At the heart of this site lies an isoleucine, partway along a greasy β-strand whose backbone edge is available for pairing. It belongs to our target, small nuclear ribonucleoprotein Sm D2 from Tenebrionidae, the darkling beetles.

Target sequence: MALTKPKSEMTAEELQMREEEEFNTGPLSVLTQSVKNNTQVLINCRNNKKLLGRVKAFDRHCNIVLENVKEMWTELPRPGKGKKKAKPVNKDRFISKMFLRGDAVIIVVRNPLATAS

Starting binder, a 72-residue miniprotein: GKERPMRFIQLVITKEELIELFEENGYNSEPFKPPLDNFDGPVEFLFINYDESKFDKEVVEDIVEALEIFFQ

The predicted pose of the binder on its target:
Amino acid sequence: MALTKPKSEMTAEELQMREEEEFNTGPLSVLTQSVKNNTQVLINCRNNKKLLGRVKAFDRHCNIVLENVKEMWTELPRPGKGKKKAKPVNKDRFISKMFLRGDAVIIVVRNPLATAS
Amino acid sequence: GKERPMRFIQLVITKEELIELFEENGYNSEPFKPPLDNFDGPVEFLFINYDESKFDKEVVEDIVEALEIFFQ
């Protein structure tokens, strides 16, 4: 039977190994799998933008470095008379590398199509 | 400051369970079935700072929206 000791008694190396285990088995494992398998994730952000990209790195606070990102959002055109119709417009742009604060993240989904064989 | 602790919720759900979830909530599941046949195993979600009192409703809406993007 393995014994788990309190964090206050752990060396820095032991704390690093415990954190790595938590990333492999805990809720953040979605991000770990993206790093290990080089698979895309979809991230819904609190600013109404969606990010489709690969996780390069992350930390325990869900701060994330993303690569090859397609950023997607919708805009409502300003209402005007005459030529413009008031339809939502889908927008996107490519971002080669970006940093995302964990407090901006709503949901992360690992791309199920990236695991197809 | 005013920082709140972050709460992480993981959902690991099979394709059969996803189909059931969609139908129970009034979504047409048929467009999702062919794409779901192309992957091996459950879909993994990480939810951050969801309101526990509204979790079931908010989760379904966000899952549908996310999967529609992936299955386009």
């Amino acid at each position: 039977m393995a014994l788990t000791k309190p964090k206050s008694e752990m060396t820095a190396e032991e704390l690093q190994m415990r954190e790595e285990e938590e990333f492999n088995t805990g809720p953040l494992s979605v991000l770990t799998q993206s790093v290990k398998n080089n698979t895309q994730v979809l991230i819904n952000c609190r600013n109404n933008k969606k990010l489709l990209g690969r996780v390069k790195a992350f930390d325990r606070h869900c701060n994330i470095v993303l690569e090859n990102v397609k950023e997607m959002w919708t805009e409502l055109p300003r209402p005007g008379k005459g030529k413009k119709k008031a339809k939502p417009v889908n927008k996107d742009r490519f971002i080669s590398k970006m940093f995302l604060r964990g407090d901006a993240v709503i949901i992360v989904v690992r791309n199920p199509l990236a695991t197809a064989s | 400051g005013k920082e709140r602790p972050m709460r992480f919720i993981q959902l690991v759900i099979t394709k059969e369970e996803l189909i059931e979830l969609f139908e129970e909530n009034g979504y047409n599941s048929e467009p999702f079935k062919p794409p779901l046949d192309n992957f091996d195993g459950p879909v993994e979600f990480l939810f951050i700072n969801y309101d526990e009192s509204k979790f079931d409703k908010e989760v379904v809406e966000d899952i549908v929206e996310a999967l529609e993007i992936f299955f386009q």

That isoleucine is the target's I107. At the start, the binder's second strand ran alongside it, making backbone hydrogen bonds to the target's I106, V108 and R110. The binder's first strand lay against target P27 and L28, and its third helix covered target L42 and K50.

Every structure and outcome here came from a prediction model, with nothing measured at the bench. We will compare each mutant with the reference, the best design up to that point.

## Mutant 1: F70L

F70L, in the binder's third helix, was predicted to strengthen binding greatly. The phenylalanine had touched target L42, L52, V109, N111 and P112. Leucine kept L42, N111 and P112, while binder F45 picked up target I107. A smaller hydrophobic side chain may have let the helix and strand settle more comfortably. This mutant became the reference.

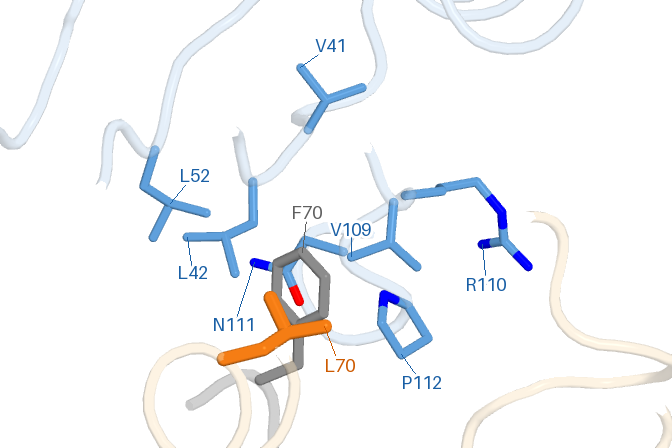
F70L near target L42, L52, V109, N111 and P112, with the old side chain gray, the new one orange and target residues blue. These views use one predicted model apiece and draw its polar contacts as dashes; a bond that most other predictions lack is treated as absent in the text.

## Mutant 2: M6E/I63R/E65K

With M6E/I63R/E65K, the binder was far less likely to bind, by the model. Its loop residue M6 had rested on target H61 and G102, while I63 and E65, in the third helix, had grazed target I107 and target N44 and K50, respectively. No reliable pose emerged. Charges replacing greasy groups, or a lysine facing a lysine, could each have hurt.

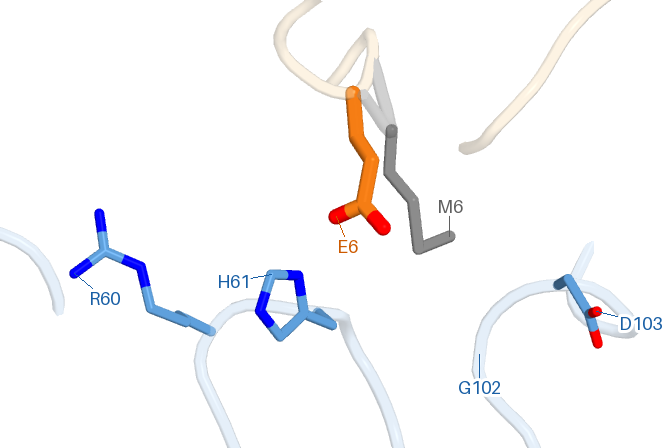
M6E beside target R60, H61, G102 and D103.

## Mutant 3: F39I/F45W/A66L

Predicted affinity was higher for F39I/F45W/A66L. Binder loop position 39 stayed on target P112, and strand position 45 on I107 and V109. The striking change was in the third helix: A66 had reached only target I107, whereas leucine also met L42, N44, K50 and V109. Filling that space plausibly helped, though no substitution was isolated. Binder I48 lost its backbone hydrogen bond to target R46. All three substitutions were carried forward.

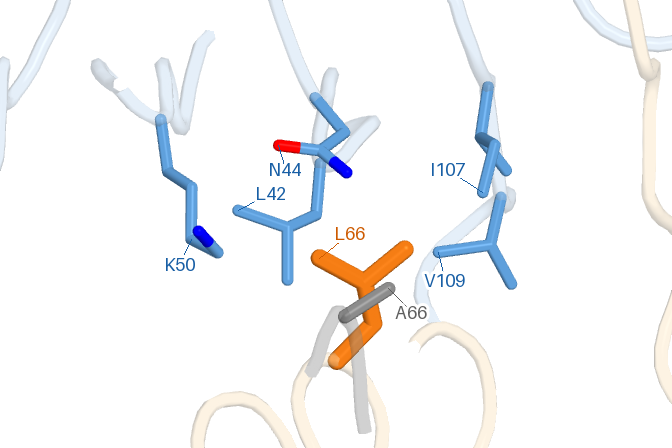
A66L among target L42, N44, K50, I107 and V109.

## Mutant 4: E3D/L46I

E3D/L46I was predicted to weaken binding severely. Binder E3, in a loop, had touched target H61. Binder L46, in the pairing strand, had nestled among target P27, L28, V30 and V108. The model could not place this mutant with confidence. Isoleucine branches closer to the backbone than leucine and may have fitted badly, though the shorter acid could also have contributed.

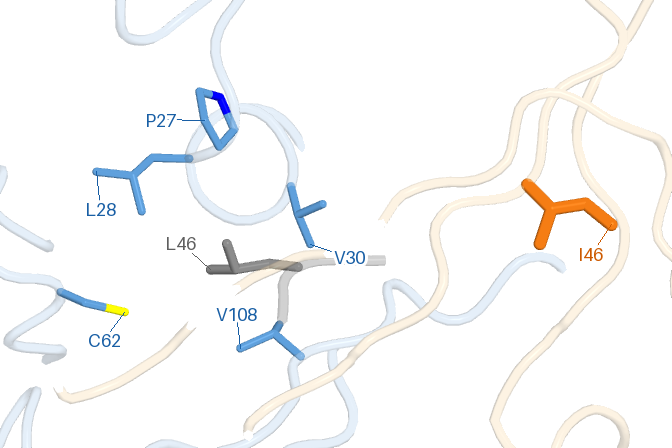
L46I laid onto the earlier design's pose, with target P27, L28, V30, C62 and V108.

## Mutant 5: P35Q

P35Q, in the binder's second helix, lowered predicted affinity. Proline and glutamine alike only brushed target L113, yet binder L66 and L70 both lost target V109. The local contacts did not explain this; perhaps proline's rigidity had helped position the binder's parts.

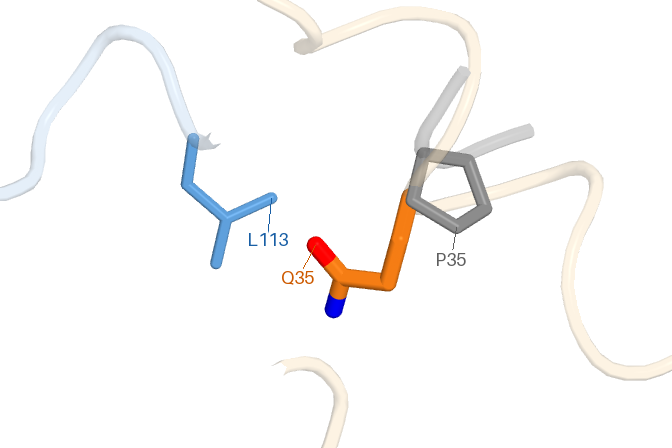
P35Q next to target L113.

## Mutant 6: P31K/I48V

The model judged P31K/I48V more likely to bind. Binder position 31, in the second helix, had no lasting target contact before or after. In the pairing strand, valine at 48 gave up target C62 but kept V105 and the backbone bond to I106. The backbones of binder V48 and N49 now hydrogen-bonded to target R46. A smaller side chain may have let the strand end seat better, although an indirect effect of the lysine remained possible. This became the new reference.

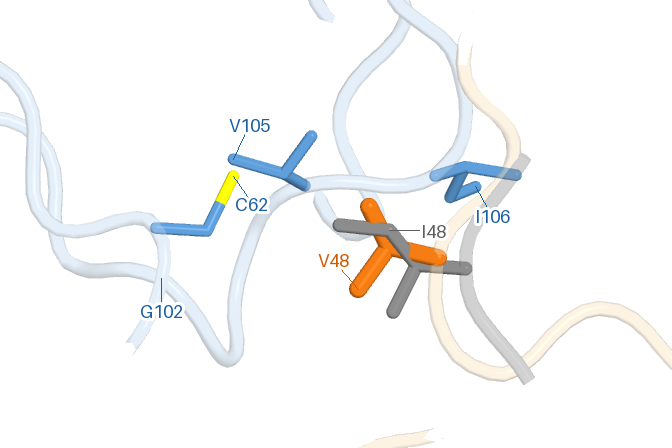
I48V with target C62, G102, V105 and I106.

## Mutant 7: M6R/P42K/V43I

Predicted binding weakened with M6R/P42K/V43I. Arginine at binder position 6 lost methionine's hold on target H61 and G102. Loop position 42 remained out of steady contact, and strand position 43 stayed on target P112. The backbone bonds to target R46 also vanished. Losing the methionine's packing was one plausible cause among the three changes.

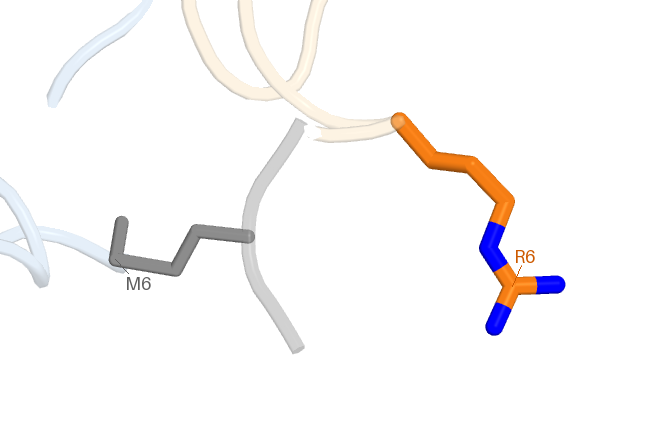
M6R, with the old binder laid onto the new pose and no target residue near enough to draw.

## Mutant 8: W45F/V60T

W45F/V60T left predicted affinity essentially unchanged. In the binder's pairing strand, phenylalanine kept target V109 but lost the tryptophan's contact with I107. Position 60, in the third helix, had no steady partner either way. Either aromatic ring apparently served at 45, which suggested that tryptophan was not the main source of mutant 3's gain. The reference stayed.

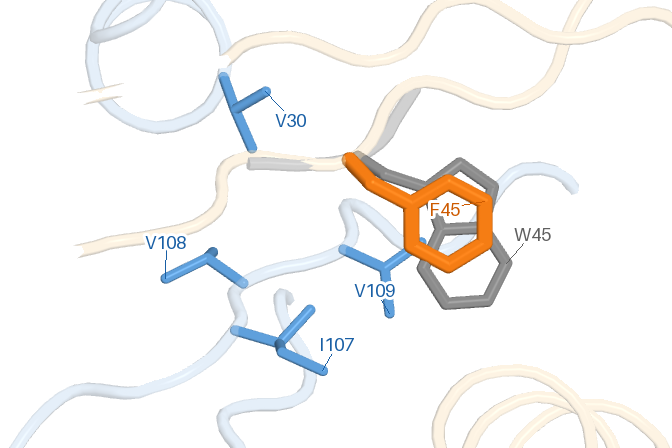
W45F near target V30, I107, V108 and V109.

## Mutant 9: F47I

F47I alone made binding much less likely, by the model. Both side chains, projecting from the binder's pairing strand, touched target I107. Elsewhere, binder M6 lost target H61, I39 lost L113, and V48 lost its bond to R46, despite some new contacts. The broad ring may have supported the interface in a way that a compact, branched side chain could not.

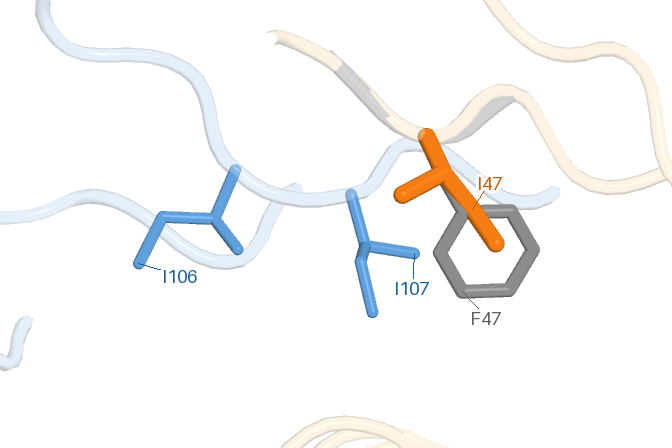
F47I beside target I106 and I107.

## Mutant 10: M6I/L70M/F71L

Predicted affinity fell steeply for M6I/L70M/F71L. Isoleucine in the binder's loop kept target H61 but missed G102. In the third helix, M70 traded target N111 for P112, L71 lost P112 while keeping L113, and L66 came away from V109. All three replacements were hydrophobic, so shape probably mattered beyond greasiness.

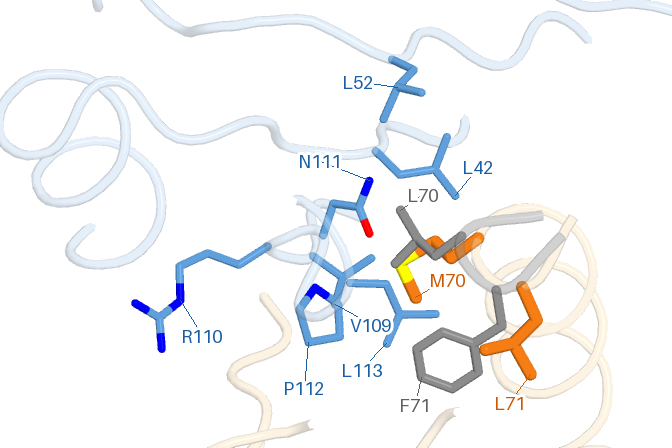
L70M and F71L with target L42, V109, N111, P112 and L113.

## Mutant 11: I39F/N49M/L66W

I39F/N49M/L66W was far less likely to bind, according to the model. In the binder's loops, I39 had touched target P112 and L113, and N49's backbone had bonded to R46. Helix residue L66 had filled the space around target L42 and I107. There was no dependable new pose. Phenylalanine at 39 had been accommodated earlier, so suspicion fell more on the bulky tryptophan, without clearing N49M.

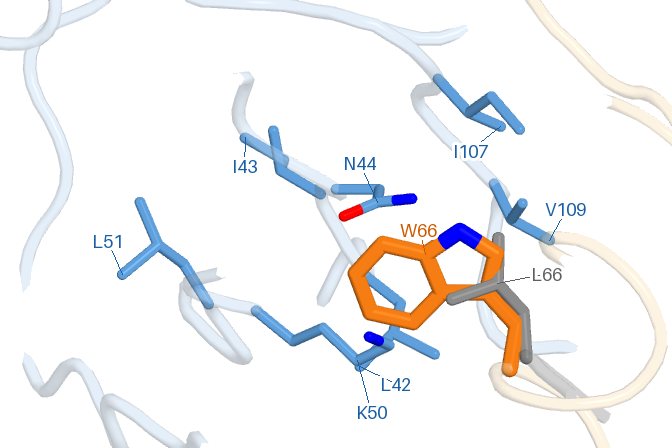
L66W among target L42, N44, K50, I107 and V109.

## Mutant 12: F8Y/V48L/D62M

A large drop in predicted affinity followed F8Y/V48L/D62M. Binder F8, in the first strand, had lain on target P27, L28 and C62. Binder V48 had touched target V105, and binder D62, in the third helix, target I107. The complex could no longer be modelled confidently. Each substitution added bulk, and tyrosine added a hydroxyl at a largely nonpolar patch, so crowding was a reasonable guess.

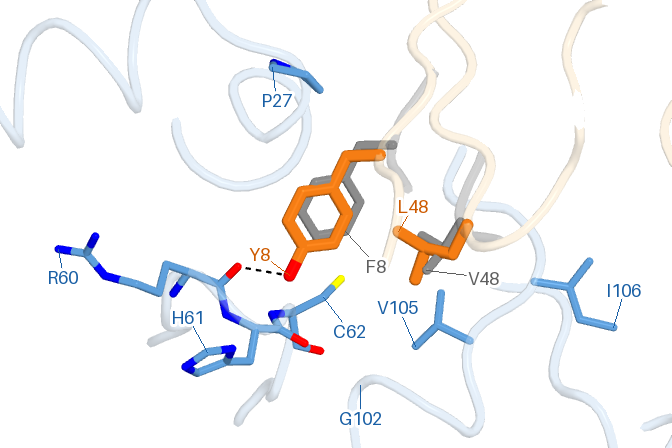
F8Y and V48L near target P27, H61, C62, V105 and I106.

## Mutant 13: F8P/F32L/L46M

F8P/F32L/L46M was predicted to weaken binding sharply. Binder P8 kept target P27 and L28 but lost C62, and nearby Q10 lost its hydrogen bond to target S29. Binder M46 left target P27 and reached L28 and C62. Position 32, in the second helix, had no steady contact in either form. Proline lacks a backbone NH and may have distorted the first strand, though the other changes could have shared the blame.

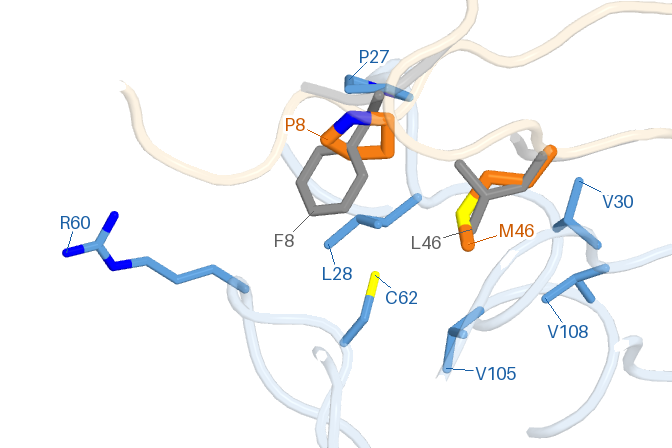
L46M and F8P with target P27, L28, V30, C62 and V108.

## Mutant 14: V43I/F47V/L66N

For V43I/F47V/L66N, predicted affinity was lower. The binder's strand positions 43 and 47 kept target P112 and I107. In the helix, N66 still touched target L42 and made hydrogen bonds to N44 and K50, but abandoned I107 and V109. The bonds to target R46 went too. The new polar contacts apparently did not repay these losses, although removing the ring at 47 had already proved costly in mutant 9.

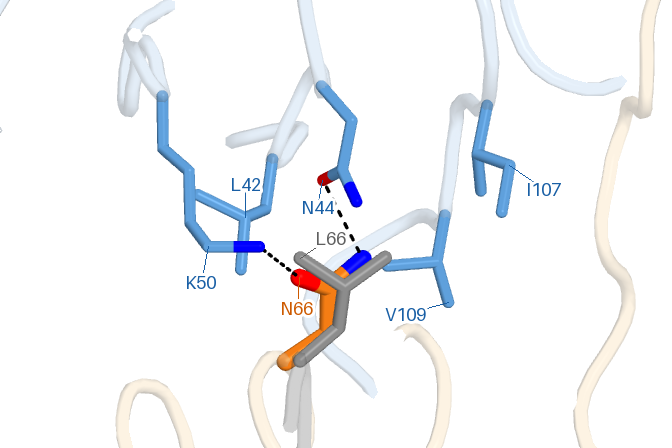
L66N among target L42, N44, K50, I107 and V109.

## Mutant 15: M6T/Y50V

The model rated M6T/Y50V much less likely to bind. Both binder loop positions lost their footing: 6 on target H61 and G102, and 50 on target I106 and I107. The bonds to target R46 disappeared as well. These shorter side chains probably could not span the gap to the target.

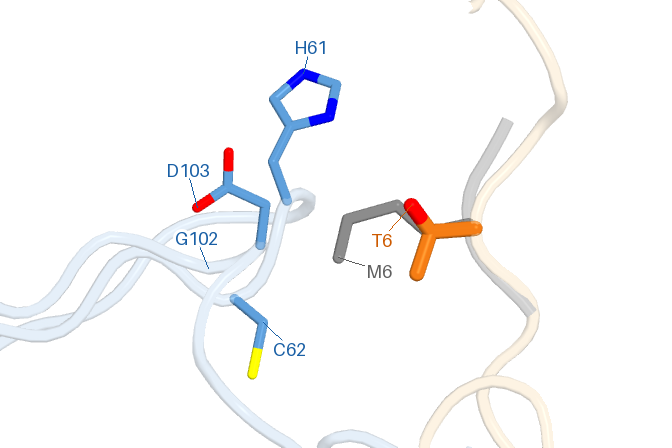
M6T near target H61, C62, G102 and D103.

## Mutant 16: Q10M/V48Q

Q10M/V48Q cut predicted affinity drastically. Binder Q10, in the first strand, had touched target P27 and hydrogen-bonded to S29, while V48 had sat against target V105. No trustworthy pose was found. Methionine could not reproduce that side-chain hydrogen bonding, and glutamine brought a polar group to a greasy spot; either might have been responsible.

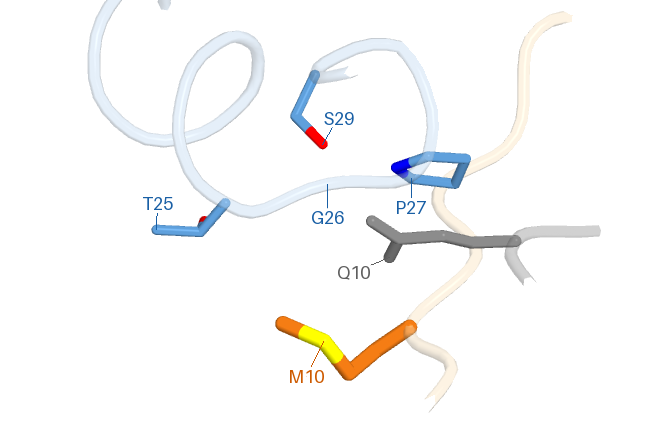
Q10M laid onto the earlier design's pose, with target T25, G26, P27 and S29.

## Mutant 17: E44V

E44V, in the binder's pairing strand, was predicted to weaken binding greatly. Valine preserved the backbone bond to target R110 and gained contact with V30, but the salt bridge to R110 was gone. Binder I39 also lost target L113, and N49 its bond to R46. As a lone substitution, this argued that the charge pair was worth more than the added hydrophobic contact.

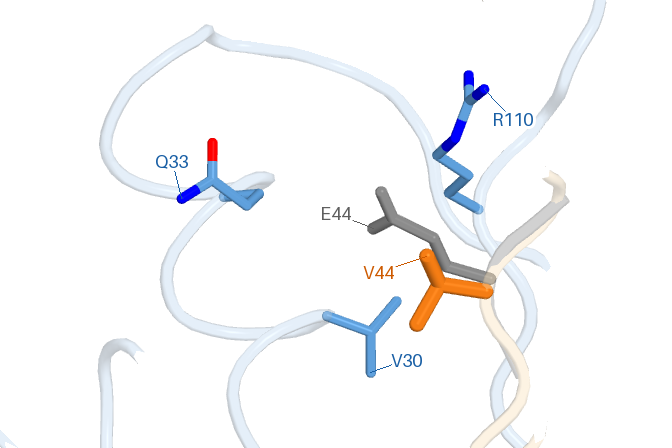
E44V with target V30, Q33 and R110.

## Mutant 18: E3S/E65N/I69Q

Predicted affinity was far lower with E3S/E65N/I69Q. Binder loop position 3 had no steady contact before or after. In the third helix, N65 only skimmed target K50, where glutamate had formed a salt bridge. Binder Q69 kept target K50 but lost L42 and M72. The helix had probably relied on that charge pair, that greasy contact, or both.

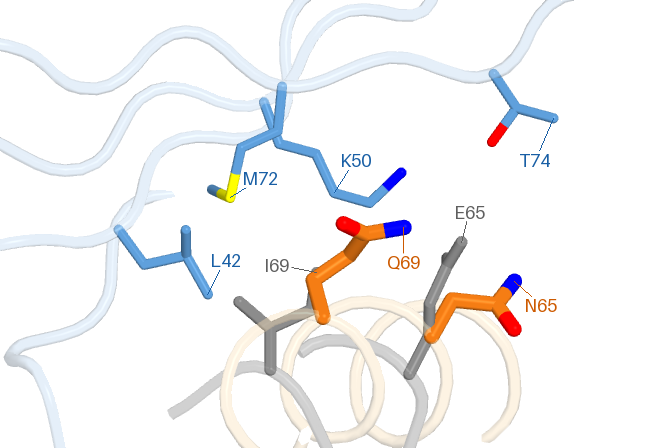
I69Q and E65N near target L42, K50, M72 and T74.

## What this target wants

The best design overall was mutant 6, carrying P31K/F39I/F45W/I48V/A66L/F70L. Its interface was confidently modelled, and its predicted affinity was far higher than the starting binder's.

Final sequence: GKERPMRFIQLVITKEELIELFEENGYNSEKFKPPLDNIDGPVEWLFVNYDESKFDKEVVEDIVELLEILFQ

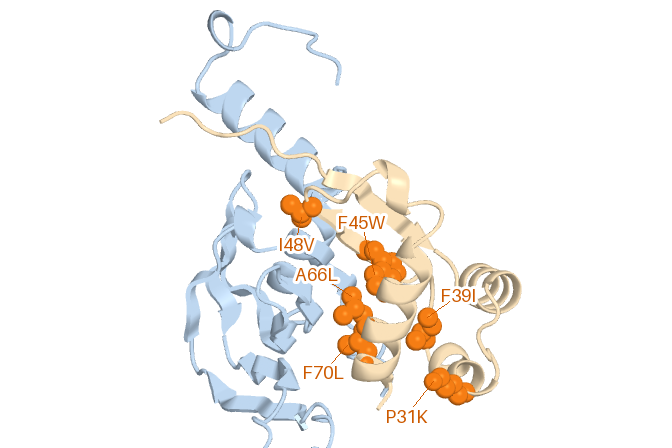
The whole final complex, with the target pale blue, the binder pale orange and side chains that differ from the start as orange spheres.

The predictions favored a binder strand paired with target I106, V108 and R110. Along it, they preferred glutamate at 44 for target R110, an aromatic ring at 45, leucine at 46, phenylalanine at 47 over target I107, and a small valine at 48 against V105.

On the binder's third helix, they favored leucines at 66 and 70 and isoleucine at 69 around target L42, with glutamate at 65 facing target K50. At the margins, the best design kept M6 on target H61, F8 and Q10 around target P27, Y50 on target I106, and I39 and F71 on target P112 and L113.

The clearest things to avoid, each shown by a single substitution, were losing the acid at binder position 44, the ring at 47 or the proline at 35, and keeping phenylalanine at 70. Combined substitutions also cautioned against polar groups on the greasy contacts, extra bulk at 48 or 66, and short side chains at 6 or 50. Throughout, the predictions favored well-fitted hydrophobic side chains flanked by matching charges.